# Editing a nanobody against a Nocardia carrier domain-containing protein

Target, a carrier domain-containing protein from Nocardia (possibly one domain of it): MTEHYGLTGTGPHTVDIDDSEAVLSVIEDQLGVGRPRPDLRMTDSIRDDIDLDSLSMMEALTRVEDEYRIELIDNPEIGEVVTVADLVALIQRVYRAAHPGSAGAEENS

Starting nanobody, numbered sequentially: QLQLVESGGGLVQAGGSMRLSCAASRNILFMTLGWHRQAPGKQRELVAKILAAATTYADSVKGRFTISRDNTKNTVYLQMNSLKVEDTAVYYCAAYDTYDDEEYWGQGTQVTVSS

Predicted starting complex, target first:
Amino acid sequence: MTEHYGLTGTGPHTVDIDDSEAVLSVIEDQLGVGRPRPDLRMTDSIRDDIDLDSLSMMEALTRVEDEYRIELIDNPEIGEVVTVADLVALIQRVYRAAHPGSAGAEENS
Amino acid sequence: QLQLVESGGGLVQAGGSMRLSCAASRNILFMTLGWHRQAPGKQRELVAKILAAATTYADSVKGRFTISRDNTKNTVYLQMNSLKVEDTAVYYCAAYDTYDDEEYWGQGTQVTVSS
């Protein structure tokens, strides 16, 4: 039997939300589903430097939401995102708010 | 260049309902979208705006109008219920994008409410 990471087995996935490069890699993975994986820079513009149609962008962001168990698309802060770095930072903030205590996040009030 | 095209306007009796649509030529996910109107002899006024799930309405339309969006179709909607003669105006779709600090406007669609 190949080792399945089933309910009993366990090679658990850990989320390192504090590692911005890991978050960037997740974004690249999800943008790359069904297409070549992009090589993004933190300084890249979401609007100018990511060449996706609207459906593909929505699908990629939905996969990011699923990966981190967060809500991005309905968060008003999404309107402030300009660069890849802004998107990474938004994911980190939203993740910490949704999963307090899980990734070394402080209980900030 | 973002293009916005309104549709759905026309003539409707008071008390009736109408739905306006605004199709955008590219991704609207990161934008504030809204509807404005200009009645004859009046200044253009905000009717409703939406950013992500957050909505804002003019007091004159609260409870009667609903703004919504479909990001996969790049479309924003205005559902107008319990229409009044005072709602007669040209309705404009608008978008604002923080990235370029620009406002984008459609050509407008006429809504006429008859008594």

Nothing here is measured: structures and effects on binding are all computed predictions.

## Round 1: L51F

What happens when leucine 51 in the binder's CDR2 becomes phenylalanine?

Prediction: The variant is expected to be a weaker binder. L51 rests against target P76, whereas with F51 the nanobody cannot be placed reliably. The ring may be too bulky here.

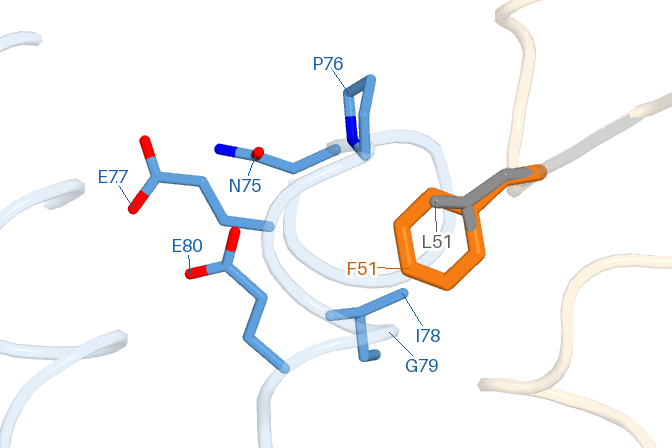
L51F overlaid on the earlier pose near target P76 and G79, with the old side chain gray, the new orange and target residues blue. The close-ups each come from a single predicted structure, whose polar contacts are dashed; a bond that most other predictions lack is treated as absent in the text.

## Round 2: A52G and T98K

How does the starting design fare with glycine at CDR2 position 52 and lysine at CDR3 position 98?

Prediction: The modelled interface improves greatly, and both edits carry forward. A52 lies against target D74, N75 and P76, a stretch that G52 only grazes. K98 trades threonine's hydrogen bond to the target's G79 backbone for a salt bridge with E80 and packing against E80 and V82. Charge pairing, relief of crowding or both could be responsible.

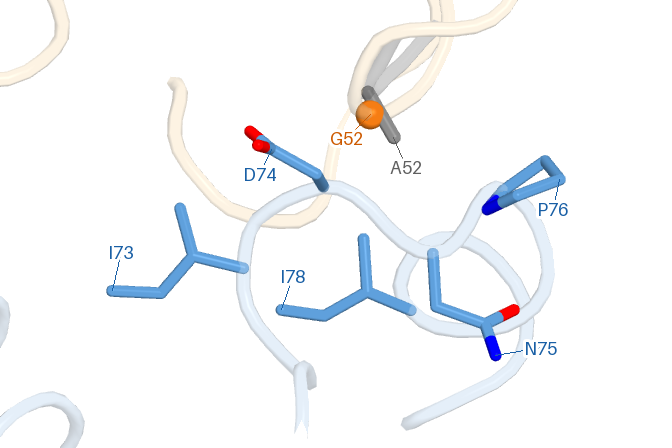
A52G beside target D74, N75 and P76.

## Round 3: K98V and D100G

What if valine and glycine replace two charged CDR3 residues?

Prediction: The pair is predicted to be very harmful. In the best design so far, K98 and D100 form salt bridges with target E80 and R47, respectively. Without them no dependable complex emerges, suggesting that at least one bridge matters.

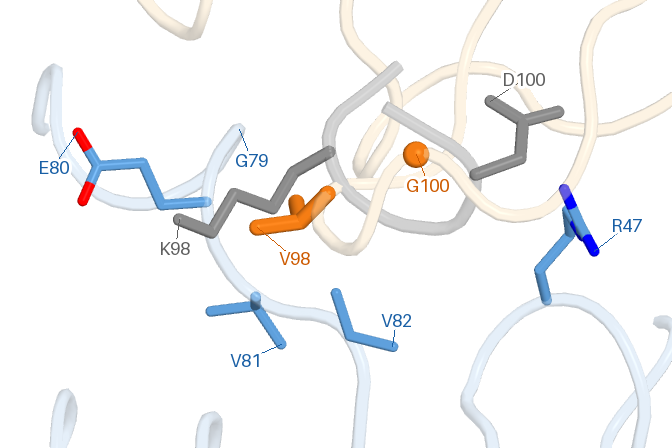
K98V and D100G with target R47, E80 and V82.

## Round 4: L51F and D97K

How does phenylalanine in CDR2 combine with a charge reversal in CDR3?

Prediction: A much weaker binder is expected. L51 touches target P76 and D97 pairs with target R47, but the variant's placement is uncertain. Lysine may repel R47, adding to the cost of L51F alone.

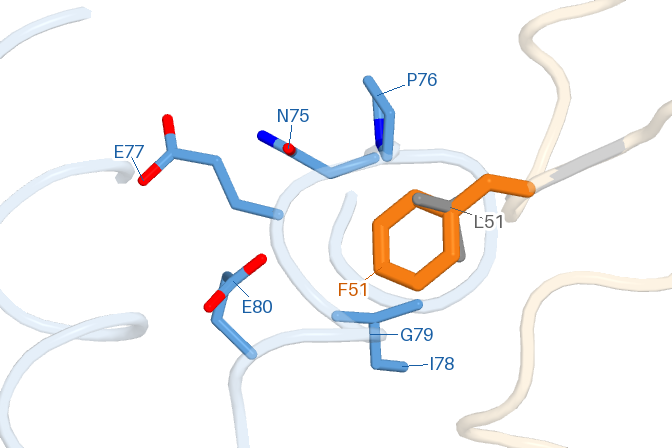
L51F overlaid on the earlier pose near target P76 and E80.

## Round 5: R26T and D97S

What follows when CDR1 and CDR3 each exchange a charge for a small hydroxyl side chain?

Prediction: Together the edits are predicted to be harmless, but bring no gain and are not kept. Target R47 loses its salt bridge with binder D97 and its contact with the like-charged binder R26, while binder Y99 leaves target S45. Removing an attraction and a repulsion may roughly balance out.

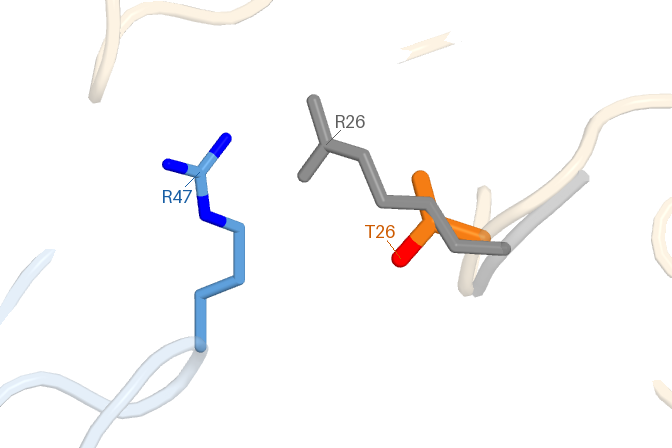
R26T beside target R47.

## Round 6: L51H

Does histidine suit position 51 in CDR2?

Prediction: The modelled interface deteriorates sharply. Leucine's contact with target P76 gives way to an unresolved binding arrangement. A polar ring probably matches proline's hydrocarbon surface less well.

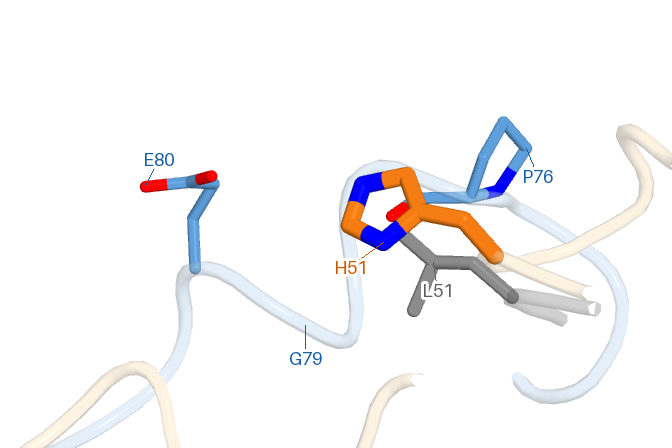
L51H overlaid on the earlier pose near target P76, G79 and E80.

## Round 7: R26K and Y104L

What about lysine for arginine in CDR1, with leucine for tyrosine in CDR3?

Prediction: This variant is expected to be a far weaker binder. R26 touches target R47, while K26 makes no lasting contact. Binder position 104 has no stable target partner before or after, so the contacts do not explain so large a loss.

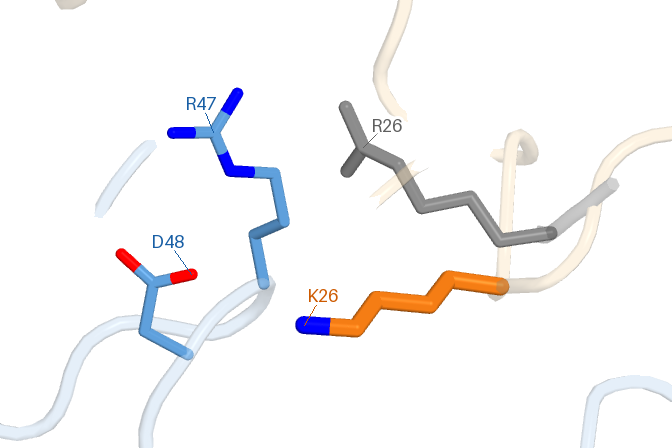
R26K near target R47 and D48.

## Round 8: L29F and Y99S

What happens if CDR1 gains an aromatic ring and CDR3 gives one up?

Prediction: The combination is predicted to be harmful. F29 meets the same target residues as leucine: M58, L61, I73 and I78. Y99 covers target S45, R47, D48 and V82 and hydrogen-bonds to D48, whereas serine reaches only V82. Although binder D100 gains packing against R47, lost coverage or crowding at 29 may outweigh it.

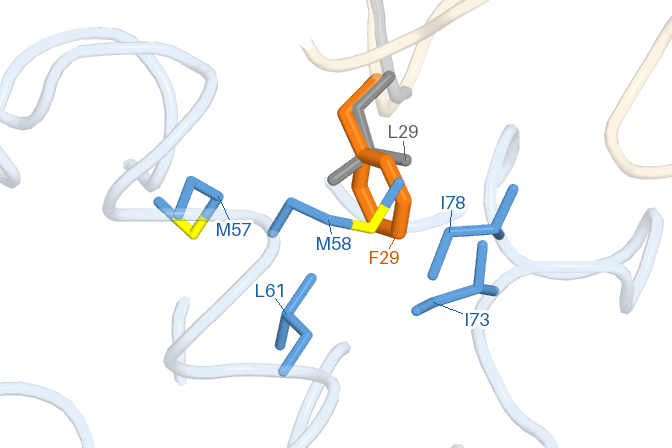
L29F among target M58, L61, I73 and I78.

## Round 9: L51E and Y99R

How does the binder take an acid in CDR2 and a base in CDR3?

Prediction: The modelled interface deteriorates severely. L51 meets target P76 and Y99 lies along target R47, but the variant has no trustworthy placement. Glutamate may suit the nonpolar proline poorly, and arginine may repel R47.

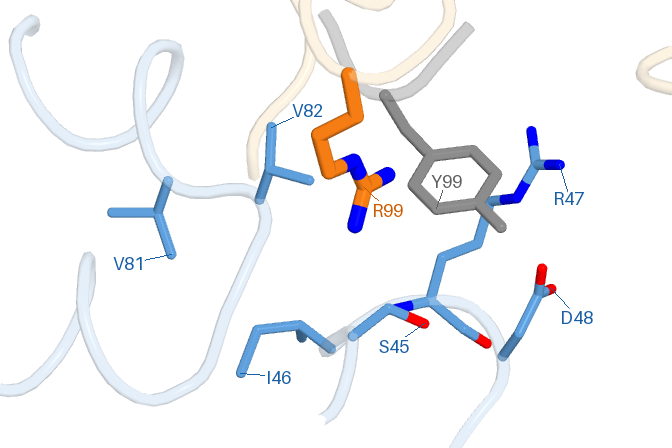
Y99R overlaid on the earlier pose near target R47, D48 and V82.

## Round 10: D97E and Y99N

What do a longer acid at 97 and an amide at 99 do in CDR3?

Prediction: A stronger binder is expected, and this becomes the best design so far. E97 preserves the salt bridge to target R47. N99 still touches target R47 and V82, giving up tyrosine's packing against S45 and D48 and its hydrogen bond to D48. Glutamate's reach might improve the bridge, but the contacts offer no clear explanation.

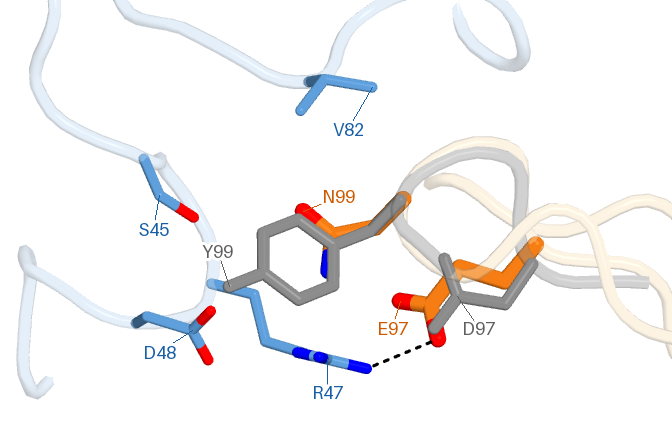
Y99N and D97E with target S45, R47, D48 and V82.

## Round 11: G52S and D100I

What results from serine at CDR2 position 52 and isoleucine at CDR3 position 100?

Prediction: These edits are predicted to be highly harmful together. G52 skims the target's I73–P76 stretch and D100 pairs with target R47, while the variant cannot be positioned with confidence. Serine may crowd a close approach, and isoleucine cannot form a salt bridge.

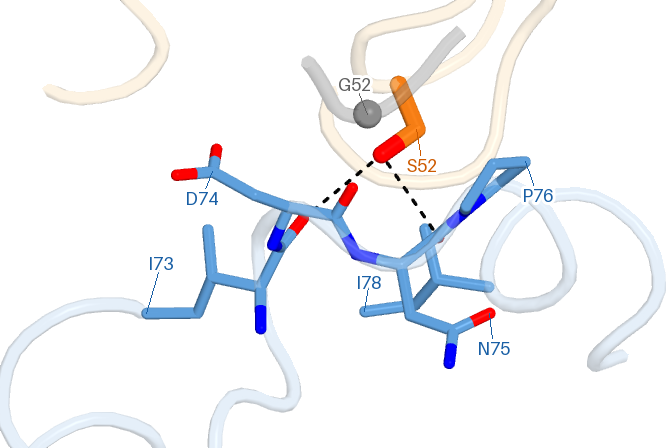
G52S beside target I73, D74, N75 and P76.

## Round 12: R26W and G52T

How do tryptophan in CDR1 and threonine in CDR2 fare?

Prediction: The result is expected to be a much weaker binder. R26 touches target R47 and G52 brushes the target around N75, but their replacements have no reliable modelled contacts. Branched threonine may lack room, though tryptophan could also contribute.

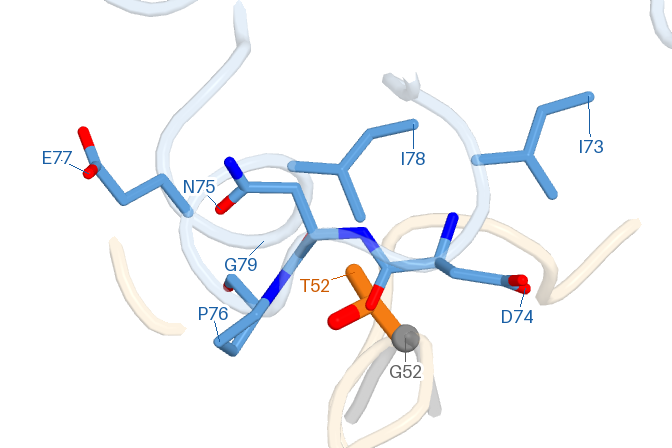
G52T overlaid on the earlier pose near target D74, N75 and P76.

## Round 13: A54R and E97D

What if CDR2 takes an arginine while CDR3 position 97 returns to aspartate?

Prediction: The modelled interface deteriorates. R54 touches target P76 as alanine does, D97 still pairs with target R47, and binder N99 gains a hydrogen bond to target D48. These contacts leave the decline unexplained.

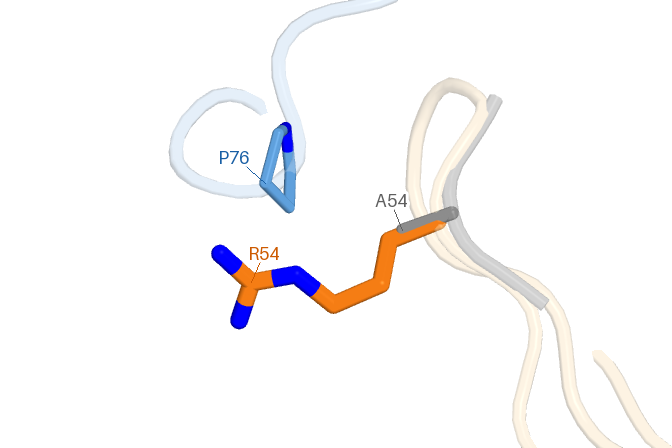
A54R beside target P76.

## Round 14: L29F and N99F

What does phenylalanine do in both CDR1 and CDR3?

Prediction: The pair is predicted to be harmful. F29 keeps leucine's partners, and F99 adds packing against target S45 and D48 to that on R47 and V82. Broader contact need not mean better fit. L29F, shared with round 8, is a suspect but is not isolated.

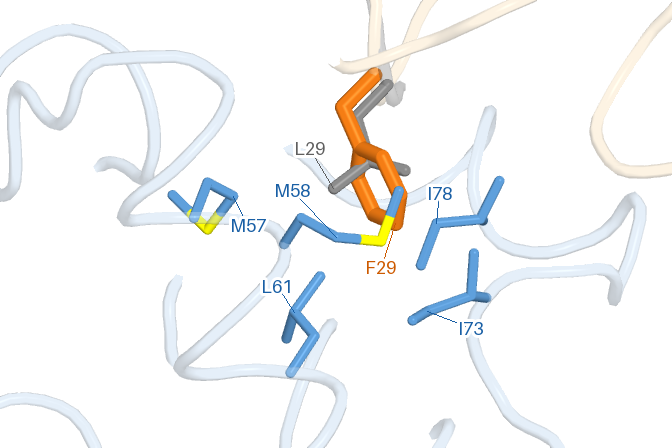
L29F among target M57, M58, L61 and I78.

## Round 15: L51G

What happens with no side chain at CDR2 position 51?

Prediction: A far weaker binder is expected. Glycine cannot supply leucine's packing against target P76, and the complex becomes uncertain. Lost nonpolar contact or a looser loop could explain this.

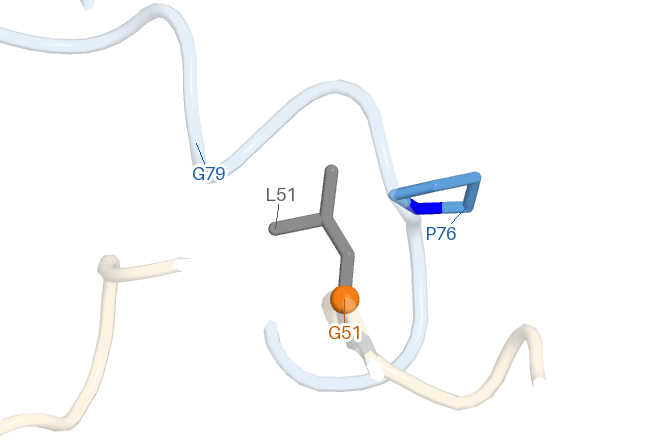
L51G overlaid on the earlier pose near target P76 and G79.

## Round 16: R26S and L51R

What if CDR1 gives up an arginine and CDR2 acquires one?

Prediction: Overall, the modelled interface deteriorates. R51 keeps contact with target P76 and adds a salt bridge to E80, and binder F30 gains target M57 and L61. However, S26 leaves target R47, binder D100 loses its bridge there, and binder L29 loses target I73. The new bridge may come at the price of a shifted fit.

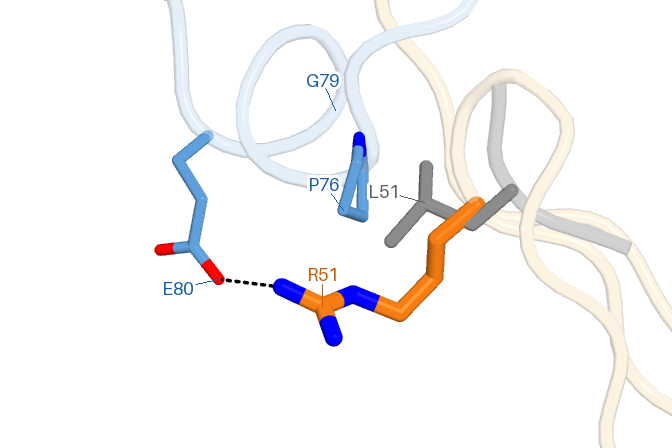
L51R with target P76, G79 and E80.

## Round 17: N27L

Does leucine suit position 27 in CDR1?

Prediction: The edit is predicted to be helpful and joins the best design so far. Asparagine touches target S54, while leucine also reaches M57 in the same helix. Binder L29 loses target L61, but the hydrophobic contact with methionine plausibly more than compensates.

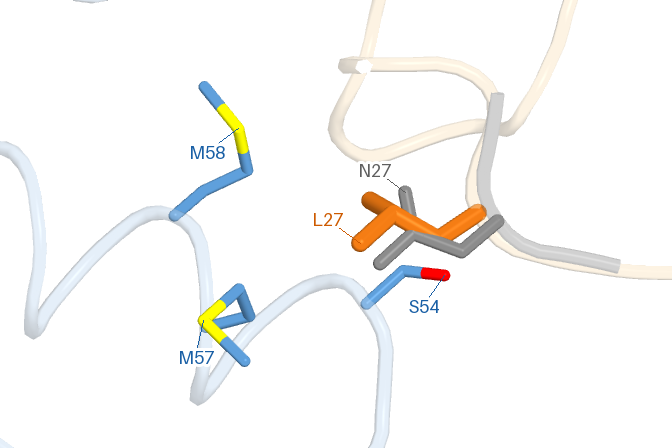
N27L beside target S54, M57 and M58.

## Round 18: L27S and F30V

How does CDR1 respond to two smaller side chains?

Prediction: The modelled interface deteriorates greatly. L27 covers target S54 and M57, and F30 sits against target I46, I78 and V81. The variant has no convincing placement, probably because shorter side chains leave this largely nonpolar surface unfilled.

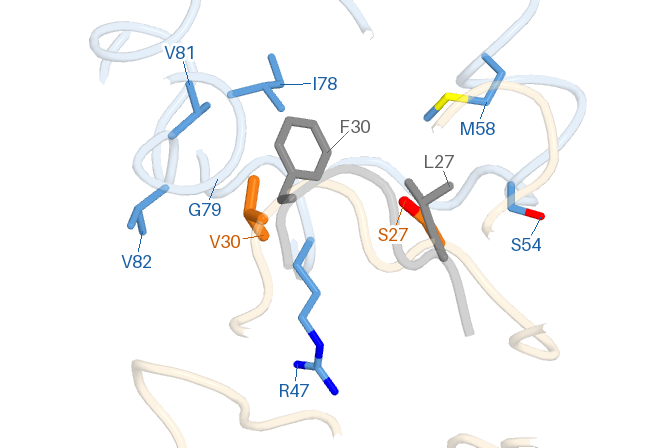
F30V and L27S near target S54, I78 and V81.

## Round 19: K98H

What does histidine do in place of lysine at CDR3 position 98?

Prediction: The edit is predicted to be very harmful. H98 touches target E80 but loses the salt bridge and the V82 contact. Target R47 gains packing from binder E97 while losing its R26 contact and D100 bridge. Shorter and mostly neutral, histidine likely lacks the necessary reach and charge.

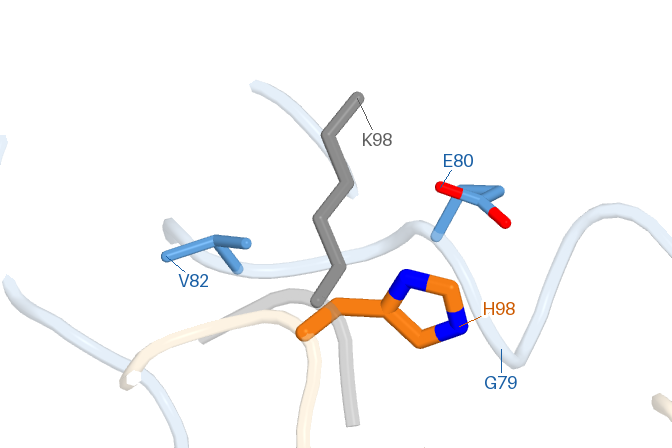
K98H with target G79, E80 and V82.

## What this target wants from a binder

The best design overall comes from round 17 and carries N27L, A52G, D97E, T98K and Y99N. It is expected to be a much stronger binder than the start, with a confidently modelled interface.

Final nanobody: QLQLVESGGGLVQAGGSMRLSCAASRLILFMTLGWHRQAPGKQRELVAKILGAATTYADSVKGRFTISRDNTKNTVYLQMNSLKVEDTAVYYCAAYEKNDDEEYWGQGTQVTVSS

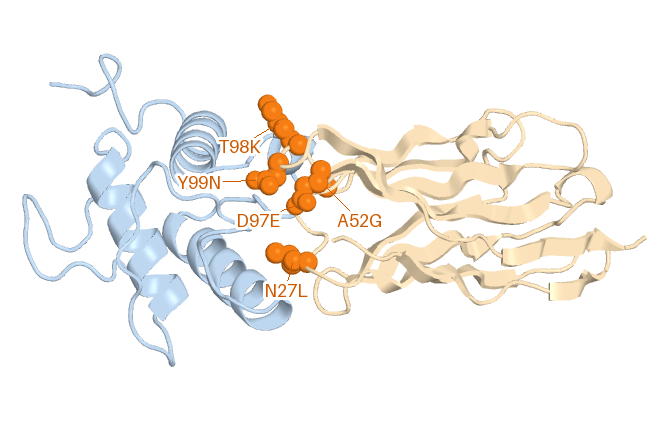
The final complex, with the target pale blue, the binder pale orange and side chains that differ from the start as orange spheres.

In CDR1, the predictions favor hydrophobic side chains: L27 against target M57, L29 against M58, I73 and I78, and F30 against I46, I78 and V81. In CDR2 they favor leucine at 51 against target P76 and, on evidence from paired edits, glycine at 52, beside the backbone hydrogen bond from binder A53 to target D74.

In CDR3 they favor complementary charges: K98 for target E80, and E97 and D100 for target R47. Alongside these, binder N99 hydrogen-bonds to target S45 in the final model.

The predictions argue against phenylalanine, histidine or glycine at binder position 51, and histidine at 98. Less certainly, since the edits come in pairs, they discourage charge at 51, a side chain at 52, phenylalanine at 29, shrinking 27 and 30, and removing the acid at 100.